# Designing a nanobody against a Corynebacterium Asp23/Gls24 protein

The target is an Asp23/Gls24 family envelope stress response protein from Corynebacterium.

Target sequence: MSDSVESPTTRFELDAPAAHRIVEAVLGTQGVAKLHAGSFGEVSLLYPGQRIAGLKRPNPRDDRHLEVHIVFDMAEQVPVKDVAEGARAAALEACSELSRVDVVVADAISSALDTNKE

Starting nanobody, numbered sequentially along the chain: QVQLVESGGGSVQAGGSLRLSCAASGSVLNFGSMGWFRQAPGKEREGVAALVMYDESTYYADSVKGRFTVSLDNAKNTVYLQMNSLKPEDTALYYCAAALRYRRDFLDPSNYNYWGQGTQVTVSA

Structure prediction before any mutation:
């Protein structure tokens, strides 16, 4: 809660509420099916008592540079480039303190396919 | 492709507890959400509990809040439903389900792509 107070030194630390807002904005982007946590759940931000999958800081000392891993939904018929750009823009809009967002399209699915339904 | 296998059902007296398990044939981290659903004779299938994969947040039907807990064992690719303080009206066939993508209303069965065969829970007065 203390990080809700703007610091006069302009220091920015990406806290859990901000990370949640970023993920929800990315998940609301057309063509994004879900986040991708990596093969072993290694793509995540860790906070006391919680983990937020799909986000990574490429440089742990730079809270303004964020990597977002997504899974693309082919059924929405949006070019993957536009999906990635939409996700990047959504993340930047959700948290204006970010200076750089890189989007990794880690996998694709099609939500139009039914496979196992009992 | 994806297989879900429920276990842990059975018969119990009112006030008792059961723990259901749902083992997935692949990594559960690749789903948007997983959930538990139930269907009693003559009734529609209804959502019971769900777990969202990116932050492990949980959602419950009002009728089970405070009594049921959904949890994840990522190392075993297994989702559990701990059912406490069981009532006769909890009697139903319980299904595990997984959704390919993140889609809000996590207790809506139409959002789920993969389903288990179901496990029977019977609660006697």

All structures and binding effects described here are computed predictions rather than measurements.

## Step 1: Tyr54 to Trp, Tyr112 to Phe

Binder Tyr54, in CDR2, hydrogen-bonds to target His20 and Glu24 and rests against Val23, Leu27, Leu35 and Ile52. CDR3's Tyr112 has no stable partner.

With these swaps, the modelled binder may well bind more avidly, and it becomes the template for further swaps. Trp54 covers much the same patch without the side-chain hydrogen bonds, while Phe112 grazes target Lys117. The larger ring plausibly suits this mostly hydrophobic surface, but neither swap earns separate credit.

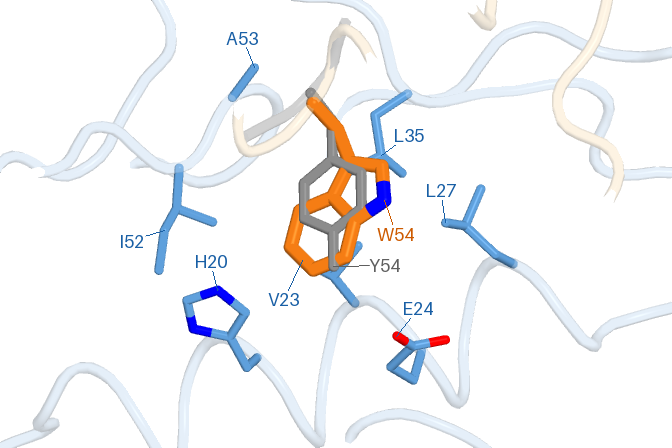
Tyr54 (gray) to Trp (orange), with target residues including His20, Glu24, Leu27 and Ile52 in blue. Only one of the repeated predictions is pictured each time, with dashes for its possible hydrogen bonds; the text follows the consensus of the predictions, so the two can differ.

## Step 2: Asp55 to Gly, Leu100 to Phe

CDR2's Asp55 leans on target His20. CDR3's Leu100 touches target Ile109 and Asp114, and its backbone hydrogen-bonds to Lys34.

When both swaps are applied, predicted binding should weaken sharply, so the template stays. No reliable binding arrangement emerges. Glycine may loosen CDR2, or phenylalanine may fit poorly.

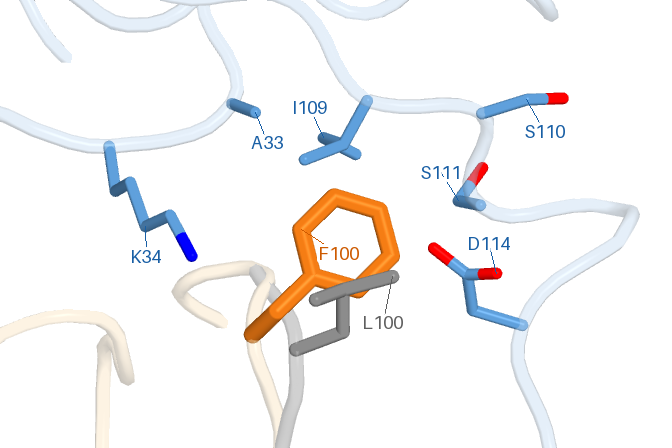
Leu100 to Phe, overlaid on the template's pose near target Lys34, Ile109 and Asp114.

## Step 3: Leu29 to Ser, Asn113 to Asp

CDR1's Leu29 brushes the target loop around Phe40. CDR3's Asn113 makes backbone hydrogen bonds with target Thr115 and Asn116.

The prediction: this pair greatly weakens binding and is dropped. Ser29 has no lasting contact, Asp113 only skims target Ser111, and binder Trp115 loses its bond to target Asn116. A negative charge near target Asp114 may push this stretch away.

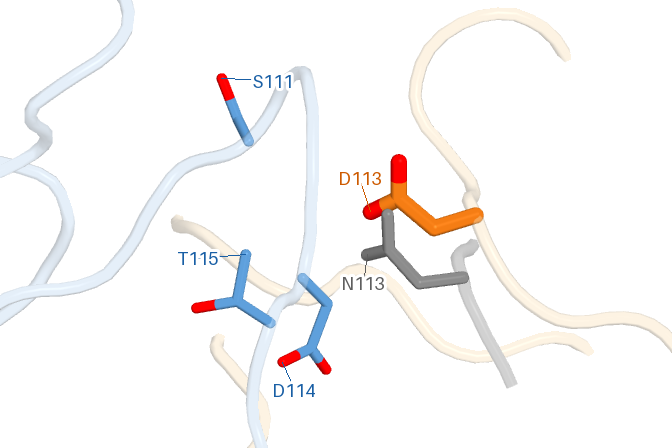
Asn113 to Asp beside target Ser111, Asp114 and Thr115.

## Step 4: Leu29 to Met, Tyr102 to Pro

Binder Leu29 makes only light contact, whereas CDR3's Tyr102 lies against target Leu27 and Lys34 and pairs backbones with Ala33.

With these swaps, the modelled binder may well bind far less avidly, and the template stands. The variant cannot be placed with confidence. Proline lacks both the aromatic ring and a backbone NH, so it could disrupt packing and pairing together.

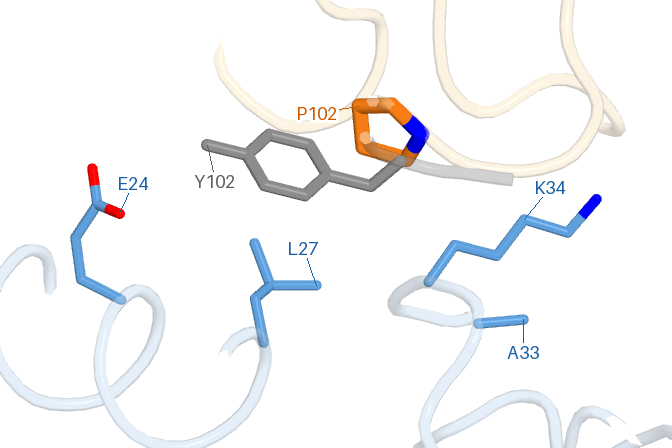
Tyr102 to Pro, overlaid on the template's pose near target Leu27, Ala33 and Lys34.

## Step 5: Phe31 to Tyr, Arg101 to Asp

CDR1's Phe31 grazes target Lys34. CDR3's Arg101 forms salt bridges with target Asp73 and Glu76 and hydrogen-bonds to the Val32 backbone.

When this pair is applied, predicted binding should fall steeply, so it is discarded. The new contacts are uncertain, but an aspartate facing two acidic residues probably turns attraction into repulsion.

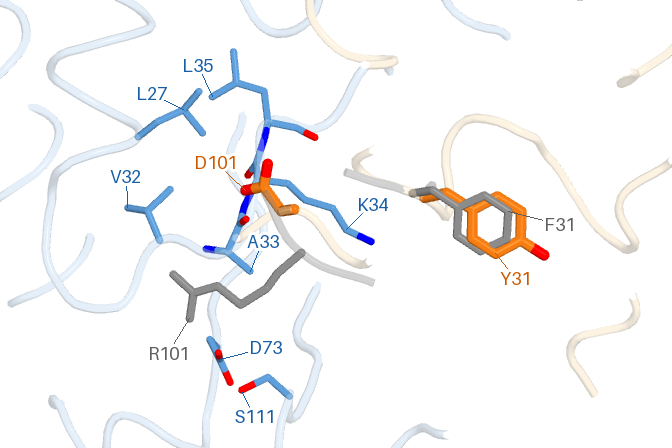
Arg101 to Asp and Phe31 to Tyr, overlaid on the template's pose near target Val32, Lys34 and Asp73.

## Step 6: Arg103 to Leu, Tyr114 to Asn

In CDR3, Arg103 just reaches target Ser111, while Tyr114 lies along target Asp114, Thr115 and Asn116.

The computed result: these swaps weaken binding severely and are not kept. Neither new residue holds a contact, and backbone bonds to target Asn116 disappear, although binder Asn30 gains bonds to target Ala37 and Gly38. The tyrosine ring may help hold the target's tail in place.

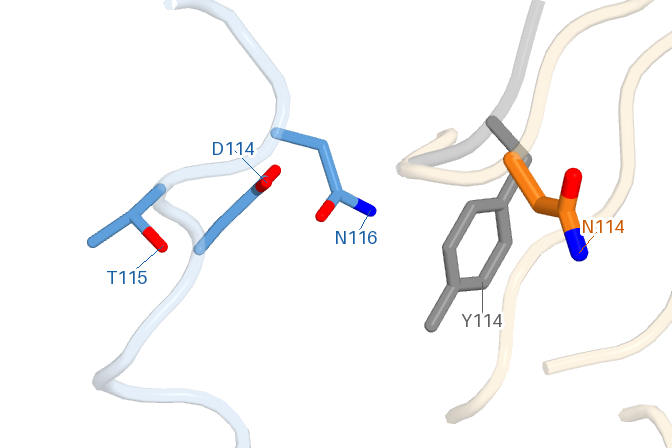
Tyr114 to Asn beside target Asp114, Thr115 and Asn116.

## Step 7: Leu100 to Phe, Asn113 to Asp

Binder Leu100 bonds through its backbone to target Lys34, as binder Asn113 does to the target's tail.

With both replaced, the modelled binder may well bind much less avidly, leaving the template unchanged. Phe100 retains only target Ile109, and Asp113 has no steady partner. Lost backbone bonds at both sites are a likely cause.

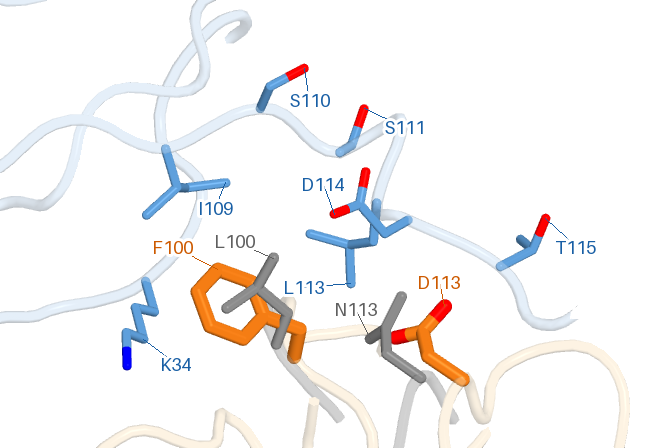
Leu100 to Phe and Asn113 to Asp near target Lys34, Ile109, Asp114 and Thr115.

## Step 8: Gly32 to Pro, Leu100 to Lys

CDR1's Gly32 lightly touches target Lys34, and binder Leu100 sits against target Ile109 and Asp114.

When these swaps are applied, predicted binding should weaken greatly, and neither carries forward. No dependable pose shows why. Proline may distort CDR1, so the result says little about lysine alone.

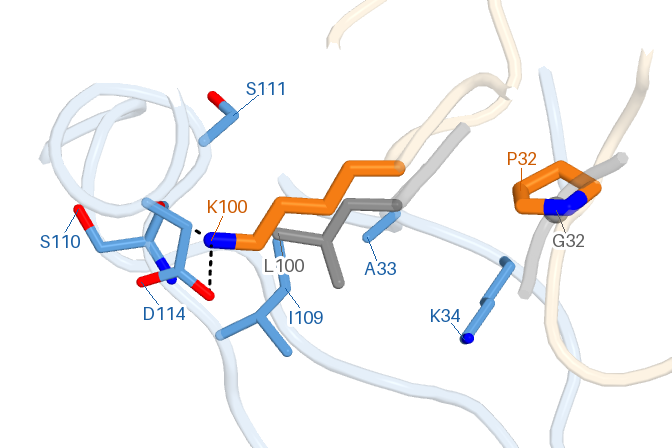
Leu100 to Lys and Gly32 to Pro near target Lys34, Ile109 and Asp114.

## Step 9: Arg101 to Pro, Asn113 to Asp

Binder Arg101 pairs with target Asp73 and Glu76, while binder Asn113 holds target Thr115 and Asn116.

The forecast: this pair weakens binding drastically, so the template remains. The binder's placement is unresolved. Proline removes the positive charge, and aspartate may again disturb the target's tail.

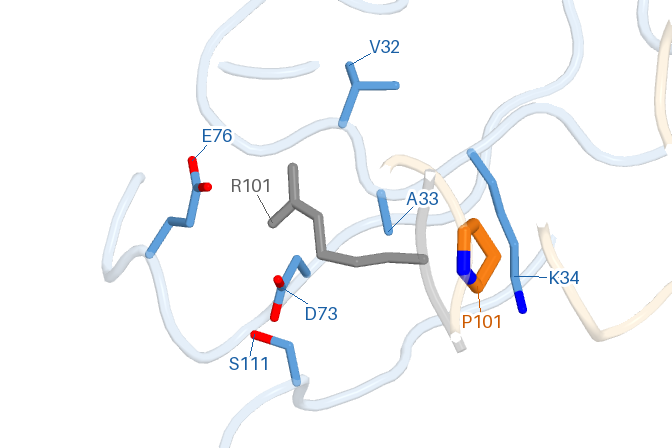
Arg101 to Pro, overlaid on the template's pose near target Val32, Asp73 and Glu76.

## Step 10: Gly32 to Leu, Tyr114 to Met

Binder Gly32 sits at the edge of target Lys34, and binder Tyr114 rests on the target's tail.

With these swaps, the modelled binder may well hold the target far less tightly, and both are set aside. No convincing complex forms. Leucine may crowd its site, or methionine may poorly replace a flat ring.

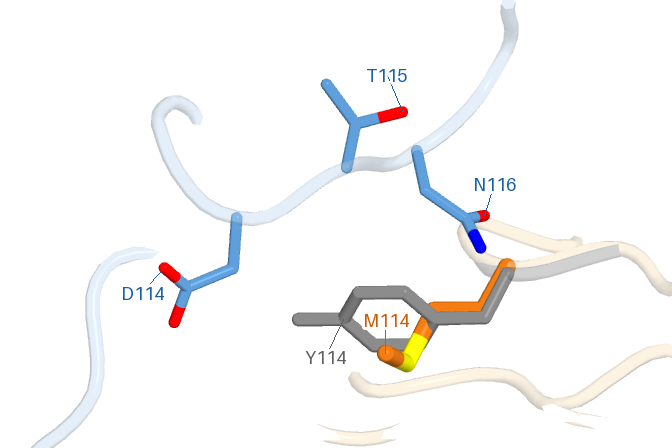
Tyr114 to Met, overlaid on the template's pose near target Asp114, Thr115 and Asn116.

## Step 11: Gly32 to Ala, Arg101 to Lys

Binder Gly32 offers target Lys34 little surface. Binder Arg101 engages target Asp73, Glu76 and the Val32 backbone.

When this pair is applied, predicted binding should strengthen, giving a new template. Ala32 nestles against target Lys34, and Lys101 keeps both salt bridges but not the Val32 bond. Target Lys34 now bonds to the backbone of binder Leu29 instead of Asn30 and Leu100. A methyl group plausibly fills a small gap while lysine preserves the charge.

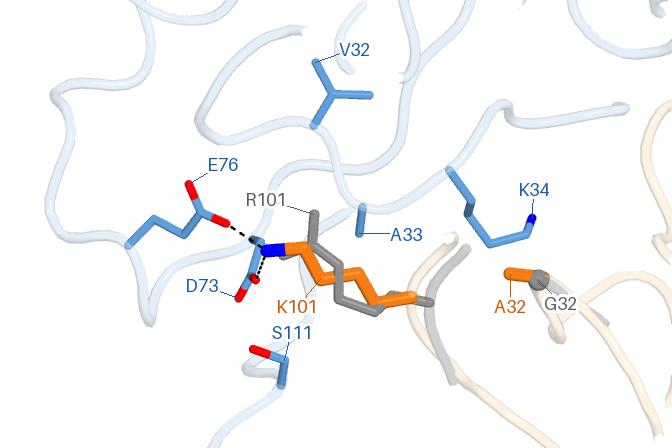
Arg101 to Lys and Gly32 to Ala near target Lys34, Asp73 and Glu76.

## Step 12: Leu29 to Trp, Asn30 to Ile

In CDR1, Leu29 now rests on target Phe40 and bonds to Lys34, which binder Asn30 only brushes.

The prediction: these swaps weaken binding, so the step 11 template stays. Trp29 keeps the backbone bond but trades Phe40 for target Ala37 and Gly41, and binder Trp115 loses its bond to target Asn116. The added bulk may shift the binder.

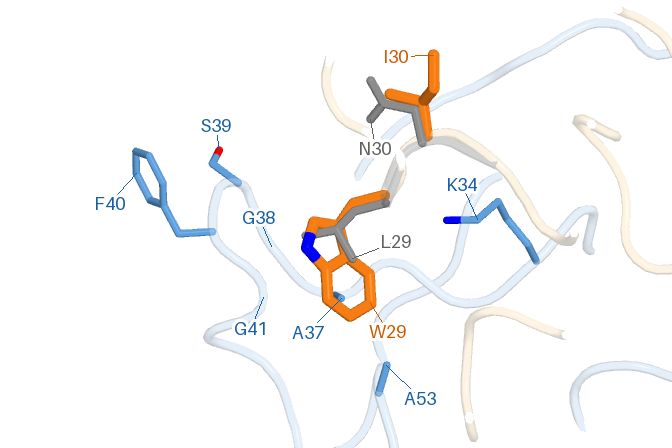
Leu29 to Trp and Asn30 to Ile near target Lys34, Ala37, Phe40 and Gly41.

## Step 13: Asn30 to Ser, Trp54 to Tyr

Binder Asn30 grazes target Lys34, while binder Trp54 covers the patch around target Val23, Leu27 and Ile52.

With these swaps, the modelled binder may well bind about as before, and the template is retained. Ser30 remains peripheral. Tyr54 regains hydrogen bonds to target His20 and Glu24, which also bond to binder Asp55 and Tyr102, respectively. These polar contacts may offset the smaller ring.

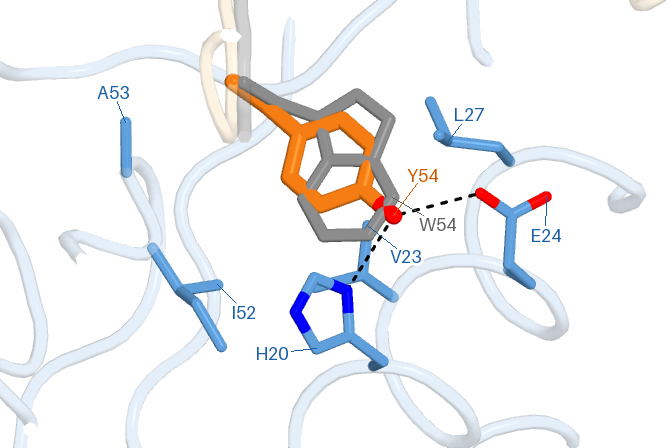
Trp54 to Tyr among target His20, Glu24, Leu27 and Ile52.

## Step 14: Asp55 to Thr, Tyr114 to Leu

Binder Asp55 touches target His20, and binder Tyr114 touches target Asn116.

When both swaps are applied, predicted binding should drop sharply, so neither is kept. The geometry is uncertain. Every replacement of Tyr114 accompanies a large loss, suggesting its ring matters, though it never changes alone.

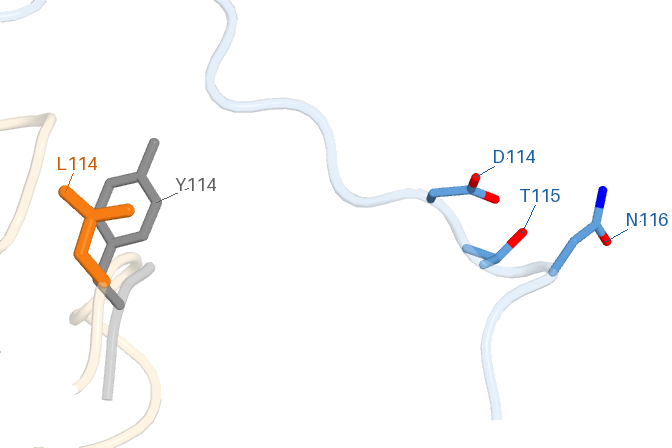
Tyr114 to Leu, overlaid on the template's pose near target Asp114, Thr115 and Asn116.

## Step 15: Phe31 to Glu, Leu100 to Lys

Binder Phe31 skims target Lys34, and binder Leu100 now only brushes target Ala33, Lys34 and Ile109.

The computed result: this pair strengthens binding and joins the template. Lys100 lies against target Asp114, while Glu31 stays at the fringe of Lys34. Binder Asn30 and Lys100 take over backbone bonding to Lys34 from Leu29, and binder Arg104 loses its salt bridge to target Glu24. Better charge matching may help, although neither new residue forms a salt bridge.

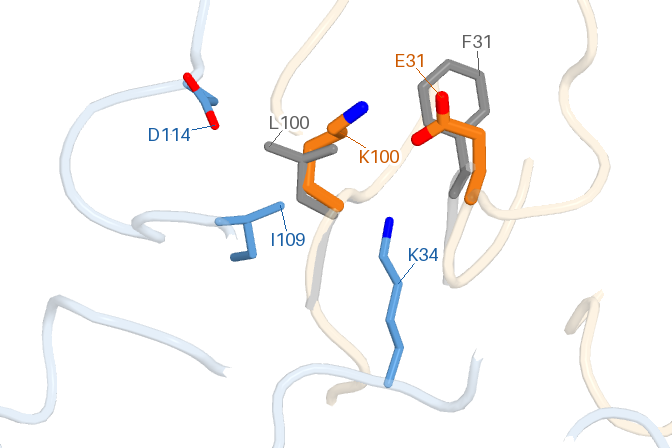
Leu100 to Lys and Phe31 to Glu near target Lys34, Ile109 and Asp114.

## What the predictions favor

The best design, from step 15, carries Glu31, Ala32, Trp54, Lys100, Lys101 and Phe112. It is predicted to bind far better than the starting nanobody, with a confidently modelled interface.

Final sequence: QVQLVESGGGSVQAGGSLRLSCAASGSVLNEASMGWFRQAPGKEREGVAALVMWDESTYYADSVKGRFTVSLDNAKNTVYLQMNSLKPEDTALYYCAAAKKYRRDFLDPSNFNYWGQGTQVTVSA

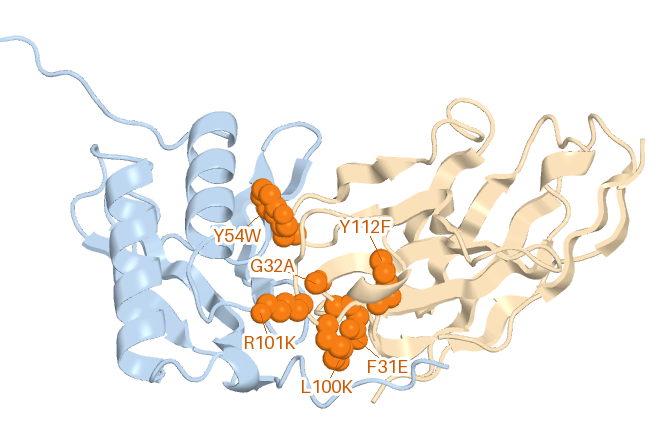
The final complex, with the target pale blue, the binder pale orange and side chains that differ from the start as orange spheres.

Because swaps come in pairs, individual preferences are inferences. The predictions favor an aromatic residue, Trp or Tyr, at binder position 54 for the patch around target Leu27, and a positive one at 101 for target Asp73 and Glu76. Near target Lys34, they favor a small residue at 32 and, with Ala32 present, Glu31 together with Lys100. Binder Tyr102 appears worth keeping against the target strand at Ala33, as do Asn113 and Tyr114 along the tail and Asp55 beside target His20.

They disfavor designs with proline at binder positions 32, 101 or 102, aspartate at 101 or 113, leucine at 32, phenylalanine at 100, a nonaromatic residue at 114, or Trp29 paired with Ile30.